The target is an alpha/beta hydrolase family protein from Exiguobacterium, possibly a single domain of it: MMAIGVSMGGFIAHGIMARQPIKALVAINGGGAYLEAERQFRVRDGRPAIKQEDVPWKLDPISVMDERPRLLLHGDADDIIPLSIQQFYHGTAVQAGMAQTTVLDVFPGVNHTVTDAMVKQLIAWLKHVKLQGATDGLHTFSSQ

The starting design is a 67-residue minibinder: MSEIEIEIDEREFGGKPVLIRANSSSGESFDIVLRIIREIVRESEIEEDEEIIIFDSEGNEYKFRLV

In silico complex, binder last:
Amino acid sequence: MMAIGVSMGGFIAHGIMARQPIKALVAINGGGAYLEAERQFRVRDGRPAIKQEDVPWKLDPISVMDERPRLLLHGDADDIIPLSIQQFYHGTAVQAGMAQTTVLDVFPGVNHTVTDAMVKQLIAWLKHVKLQGATDGLHTFSSQ
Amino acid sequence: MSEIEIEIDEREFGGKPVLIRANSSSGESFDIVLRIIREIVRESEIEEDEEIIIFDSEGNEYKFRLV
């Protein structure tokens, strides 16, 4: 089973990936860094910082990194869910040694929408992940 | 009922019938998810019993597999 999520659904899909042994994740205009996202939203909205006891999640997905394939798609002009949230997650994945299996693709000039280019990239990535799993047990997007 | 079943006719697109279990059936978020499902089914080879779960921008859940 794999999970795909858009916007709020992208946050949900990241959460599923962190909590369950699903095979792969695609998150479009979403985020896997729950605390960082809440911090940015509160700053933007002029609200005080969230207290740790008030967080509504039990597990922040950014704390769970592994080699399972993850595709992150995001427009750089998104003013609803800032690109920096998925960049923060991706940067953490790279620091954890997961750069080959966690991929971030940035779409210049794209706001908070799902474009044809994003869907084409999702399809191309899906084909690549399935071919690697079917043909040699070693993935160009998956590393040990 | 928290879930409904949606069947779409993929023969127009050279594909197989698609069964979707979802808690939404209309709106812009639904239309985006259907576009993603159709492209996956048309352009990629999903194993017959391989399950994909999609969450839309409102958090609605869509489960589908080839039938």

The site combines a target strand (M2 to V6) with two helical patches, one around G9, I12 and I16, the other running from D116 to K130. The binder's third strand, positions 51 to 56, pairs with the target strand through backbone hydrogen bonds, while its first helix lies against target V119, I123 and L126.

All structures and binding effects here come from computed models of the complex, with nothing measured. Each candidate mutates the incumbent, the best design so far, and is compared with it.

## Candidate 1

The mutations are R to G at position 35, a helical residue forming a salt bridge with target D116, and I to Y at strand position 54, which rests on target I4. Predicted binding is weaker. Y54 still reaches I4, but G35 makes no lasting contact, and binder I32 and E39 lose their packing. Glycine removes the side chain and tends to destabilize helices, which may explain the loosening.

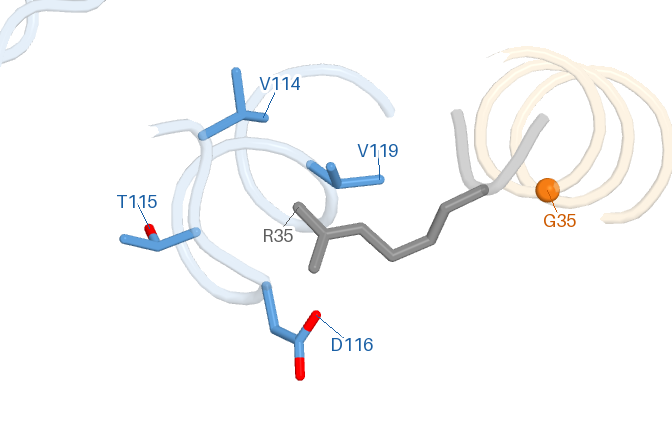
R to G at position 35 near target V114, D116 and V119, with the old side chain gray, the new orange and the target blue. Dashes in these pictures mark polar contacts in a single prediction; some don't hold up in repeat predictions, and the text doesn't count them.

## Candidate 2

This candidate changes E to K at position 43, D to Y at position 56 and S to R at position 57. Binder E43 forms a salt bridge with target K127, D56 hydrogen-bonds to G9 through its backbone, and S57 grazes V6 to G9. The combination is predicted to be strongly deleterious, and no reliable complex emerges. Repulsion from target K127 and crowding at the strand's end are both plausible.

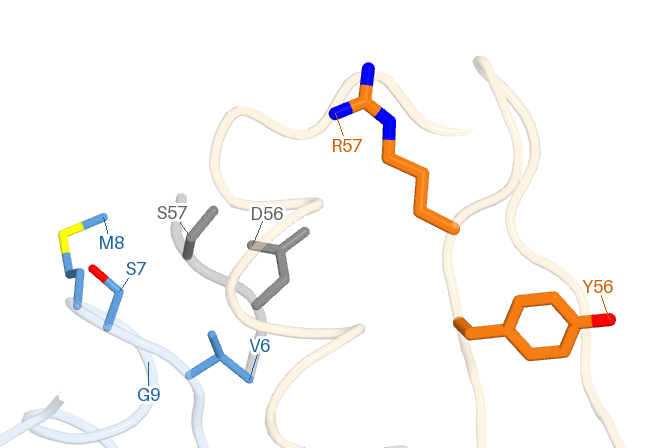
S to R at position 57 and D to Y at position 56, overlaid on the incumbent's pose near target V6 to G9.

## Candidate 3

E to R at loop position 50 alters the salt-bridge partner of target K130, while E to L at position 51 alters a strand residue contacting target M1 and M2. The result is a poorer predicted binder. L51 preserves its contacts, whereas R50 only brushes target M1 and K23, making the lost charge pair the likelier cause.

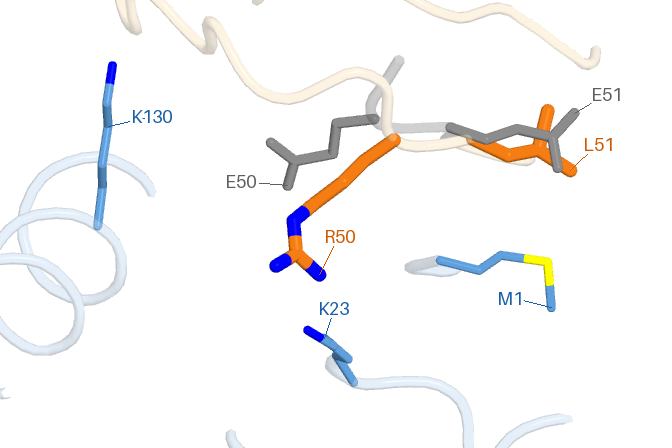
E to R at position 50 and E to L at position 51, with target M1, K23 and K130.

## Candidate 4

Here the mutations are I to K at helix position 36, lightly touching target V6, I28, V119 and L122, and E to L at loop position 47, just reaching target K130. Predicted binding is much weaker, with no trustworthy placement of the binder. Burying a charge among hydrophobic residues is costly, so K36 is the main suspect.

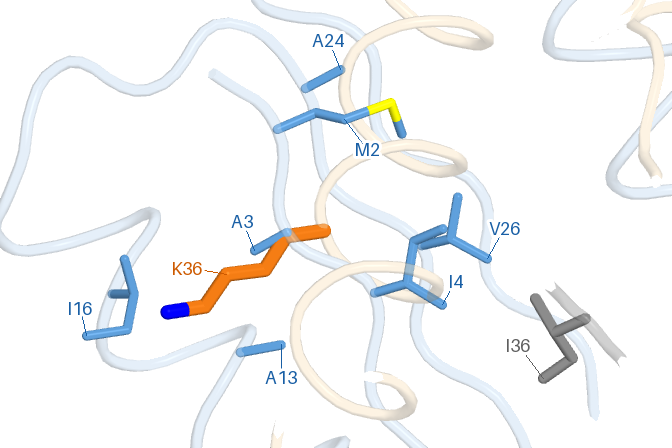
I to K at position 36, overlaid on the incumbent's pose, with target residues including I4, A13 and I16.

## Candidate 5

R to Y at position 35 replaces the partner of target D116, and I to V at position 53 shortens a strand residue contacting target M1, M2 and I4. Predicted binding is stronger, and this becomes the incumbent. Y35 lies against target V119, and V53 adds target A3 while retaining the strand pairing. Either gain could offset the lost salt bridge and a lost hydrogen bond from binder E45 to target K130.

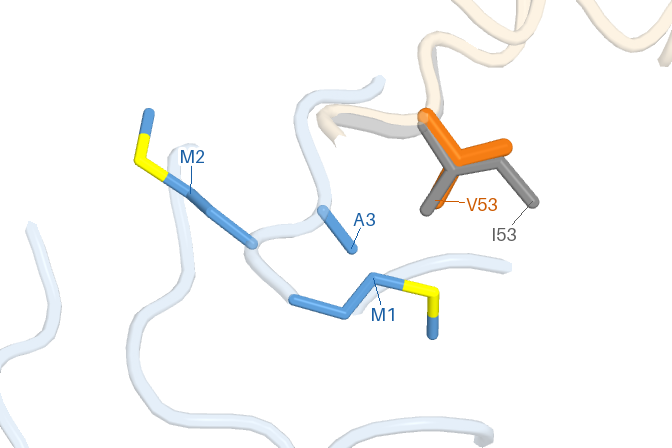
I to V at position 53 beside target M1, M2 and A3.

## Candidate 6

E to A at position 50 removes the charge facing target K130, and S to I at position 57 enlarges the loop residue skimming target V6 to G9. This is a much poorer predicted binder. I57 gains contacts with target V6, S7 and M8, but A50 holds nothing, and packing on target A3 and L122 disappears. The new contacts may come at the expense of the overall fit.

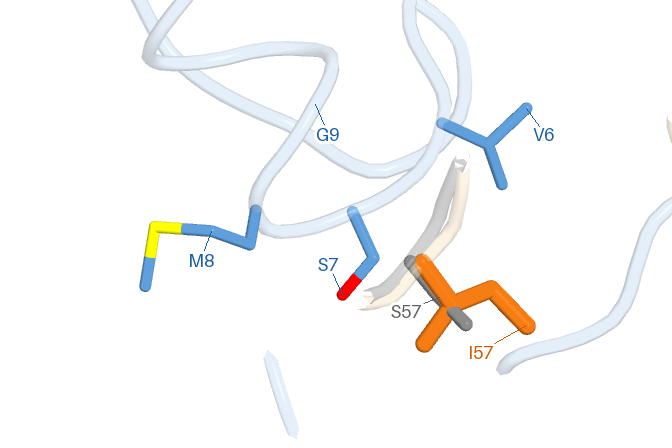
S to I at position 57 beside target V6, S7, M8 and G9.

## Candidate 7

The mutations are S to M at loop position 44, marginally touching target L126 and K127, and I to F at position 54, against target I4. Together they are predicted to be deleterious. M44 reaches target L126, K127 and K130, and F54 adds V6, so the contacts do not explain the decline. As in candidate 1, an aromatic ring may suit position 54 poorly.

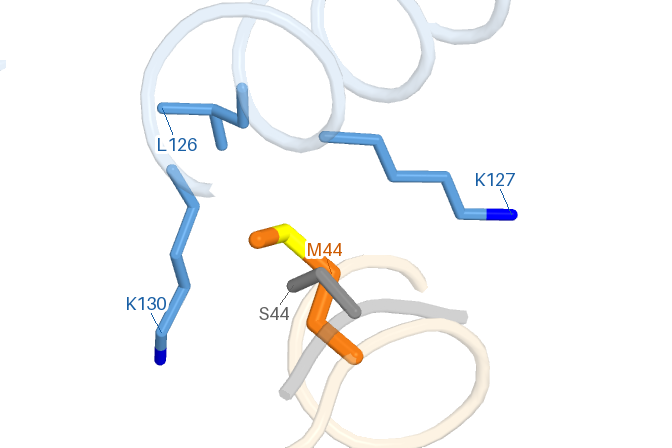
S to M at position 44 with target L126, K127 and K130.

## Candidate 8

V to Y at position 53, which lies on target M1 and A3, accompanies S to V at position 57, at the edge of target V6 to G9. Predicted binding weakens. V57 settles against target V6 and S7, while Y53 keeps the backbone pairing but loses A3. A compact side chain seems to fit position 53 better, though V57 may share the blame.

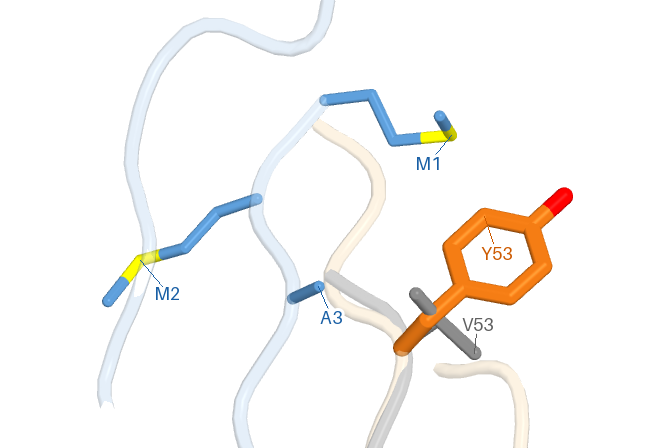
V to Y at position 53 beside target M1, M2 and A3.

## Candidate 9

This candidate changes S to V at position 44, just within reach of target L126 and K127, and V to I at position 67, which has no stable target contact. It is a better predicted binder and takes over as incumbent. V44 nestles against target I123, L126 and K130, and binder E45 regains its hydrogen bond to K130. Since I67 stays off the interface, the likelier source is valine filling a hydrophobic patch, reaching I123 where methionine did not.

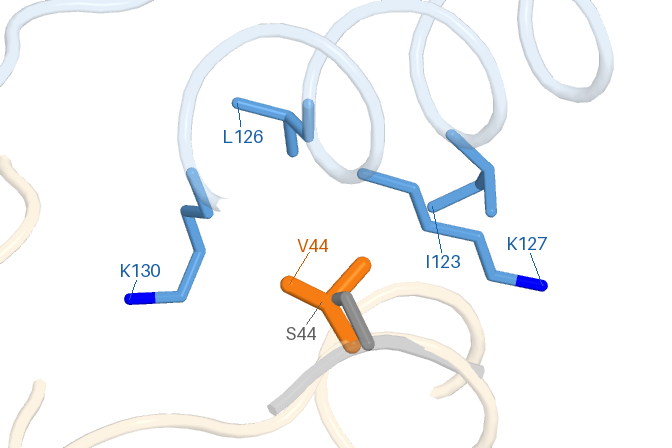
S to V at position 44 among target I123, L126, K127 and K130.

## Candidate 10

The mutations are I to V at position 32, E to W at position 45 and F to W at position 55. Binder I32 touches target V114, E45 makes a backbone hydrogen bond to K130, and F55 pairs with I4 and V6 while contacting G9, I12 and I16. Predicted binding is far weaker, and the model finds no dependable arrangement. Tryptophan may overfill the space at 55, but the effects cannot be separated.

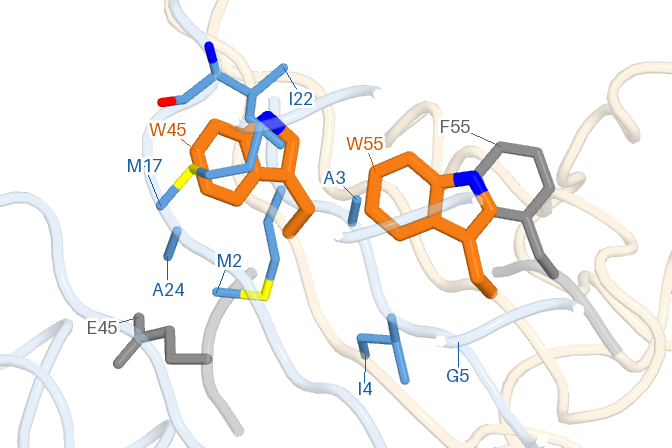
F to W at position 55 and E to W at position 45, overlaid on the incumbent's pose, with target residues including M2 to G5.

## Candidate 11

E to K at position 45, E to Q at position 51 and F to Y at position 55 alter residues hydrogen-bonded to target K130, M2, and I4 and V6, respectively. The set is predicted to be highly deleterious, leaving the binding mode unresolved. K45 could repel target K130, and Y55 would bring a hydroxyl into nonpolar surroundings.

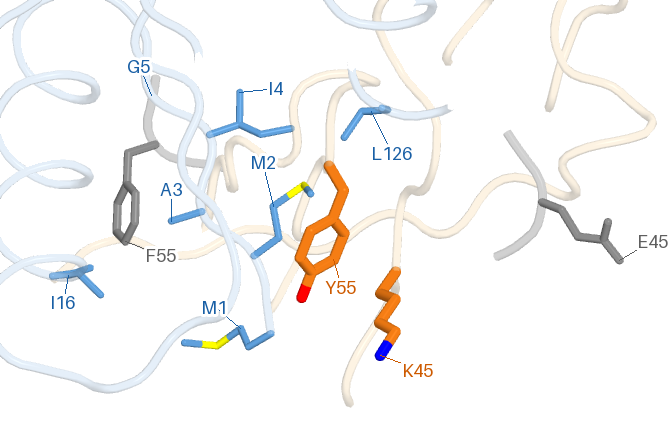
F to Y at position 55 and E to K at position 45, overlaid on the incumbent's pose, with target residues including I4, I16 and L126.

## Candidate 12

E to W at position 45, bonded to target K130, is paired with S to I at position 57, bordering target V6 to G9. This is a far poorer predicted binder, without a credible docked structure. Both mutations have appeared in earlier losing candidates, suggesting that these loop positions tolerate hydrophobic bulk badly, although neither is tested alone.

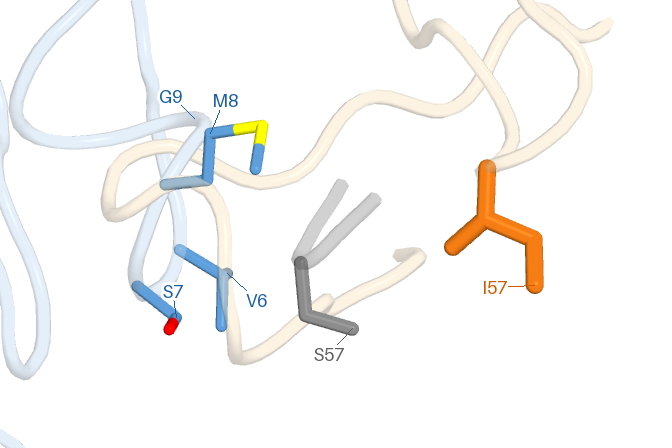
S to I at position 57, overlaid on the incumbent's pose near target V6 to G9.

## Candidate 13

This candidate makes E to D at position 39, E to K at position 43 and F to M at position 55. Binder E39 touches target V119 and I123, E43 pairs with K127, and F55 sits by G9, I12 and I16. Predicted binding is much weaker. D39 and M55 keep their contacts, M55 even adding target A3 and A13, but the salt bridge goes and binder I52 leaves target I4. Like charges at binder 43 and target K127, or losing the rigid ring, may be responsible.

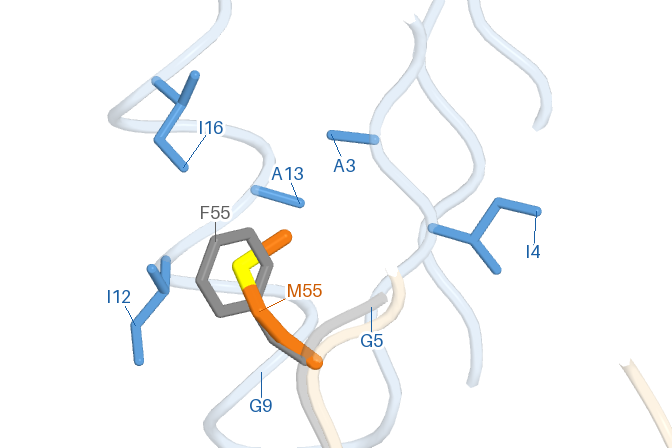
F to M at position 55 with target residues including G9, I12, A13 and I16.

## Candidate 14

Y to M at position 35 replaces a residue touching target V119 and, in this incumbent, hydrogen-bonding to D116. I to L at position 40 reshapes one lying on target I123 and L126. The pair is predicted to be deleterious. M35 only skims the surface and L40 loses L126, suggesting that shape matters here as well as hydrophobicity.

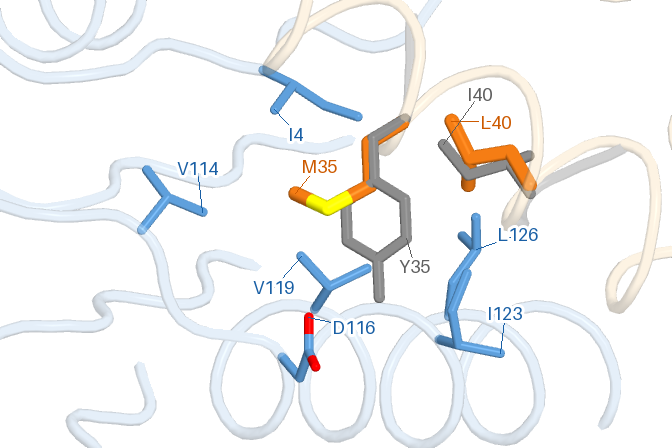
I to L at position 40 and Y to M at position 35, with target residues including D116, V119, I123 and L126.

## Candidate 15

The mutations are E to Q at position 39, I to V at position 40 and E to D at position 45. The original residues contact target V119 and I123, I123 and L126, and K130, respectively. The combination is predicted to be roughly neutral, so the incumbent stays. Binder Q39, V40 and V44 all lose I123, but the other contacts persist, perhaps because these conservative changes preserve the helix's placement.

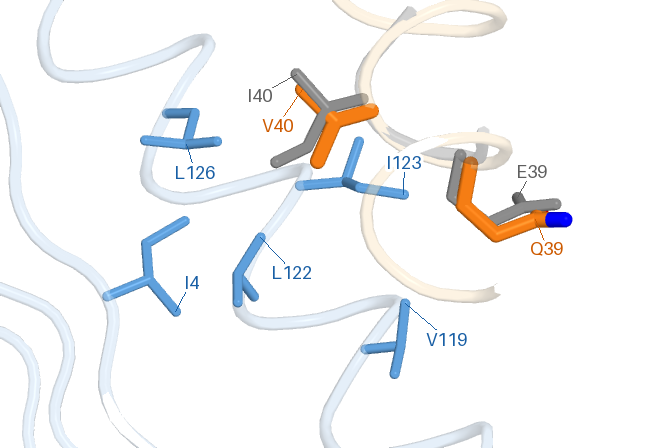
I to V at position 40 and E to Q at position 39, with target residues including V119, I123 and L126.

## Candidate 16

I to L at position 32 changes the contact with target V114, and E to N at position 43 changes the residue touching I123 and paired with K127. I to L at loop position 46 alters one with no stable target contact. Predicted binding is stronger, making this the incumbent. L32 keeps V114, N43 keeps I123, and L46 grazes K130. These contacts do not explain the gain, but the salt bridge to K127 appears dispensable.

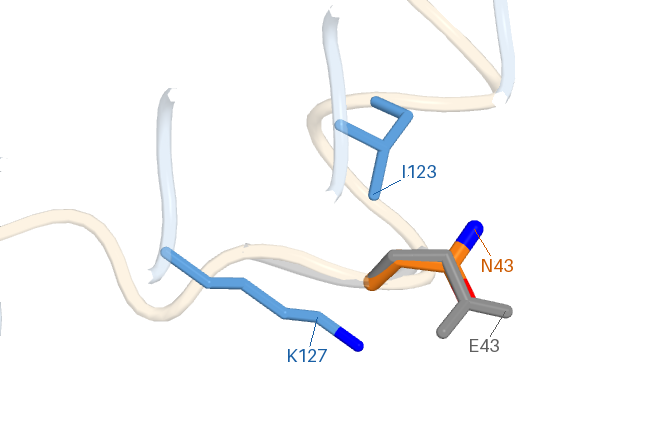
E to N at position 43 beside target I123 and K127.

## Candidate 17

The binder receives E to K at position 3, E to P at position 5 and R to K at position 38, none of which steadily contacts the target. The result is a poorer predicted binder. The new residues also stay off the interface, so the effect is probably indirect. Proline lacks a backbone NH and could disrupt the binder's first strand.

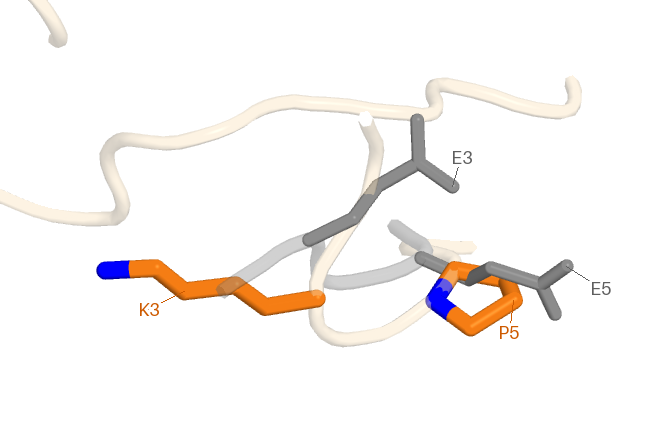
E to K at position 3 and E to P at position 5, with no target residue near enough to draw.

## The final design and its target

The best design is candidate 16, which also carries the mutations of candidates 5 and 9: MSEIEIEIDEREFGGKPVLIRANSSSGESFDLVLYIIREIVRNVELEEDEEIVIFDSEGNEYKFRLI

Its interface is modelled with confidence, and its predicted binding is far stronger than the starting design's.

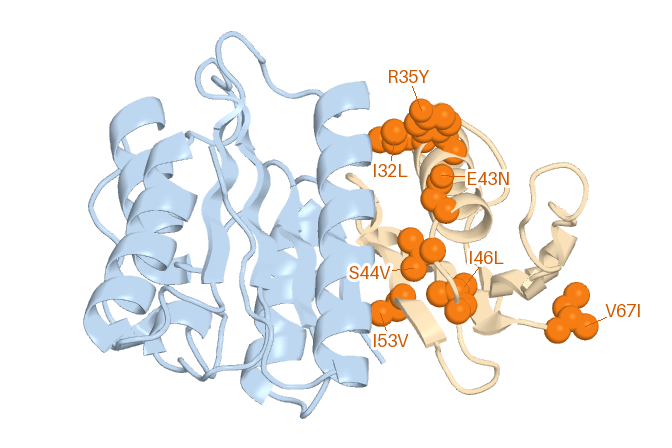
The final complex, with the target pale blue, the binder pale orange and the mutated side chains as orange spheres.

The predictions favor a binder strand at positions 51 to 56 paired with the target's backbone, with compact valine at 53, isoleucine at 52 and 54, and phenylalanine at 55 against target G9, I12, A13 and I16. Along the helix and following loop, they favor leucine at 32 on target V114, tyrosine at 35 for D116 and V119, glutamate or glutamine at 39, and beta-branched hydrophobic residues at 40 and 44 near L126. Neutral asparagine suits position 43, and acidic residues suit 45 and 50 beside target K130.

Because mutations always come in combination, the warnings are inferences. The predictions disfavor positive charge facing target K127 or K130, lysine at 36, aromatic rings at 53 or 54, replacing F55, and enlarging S57, even when a bigger side chain adds contacts.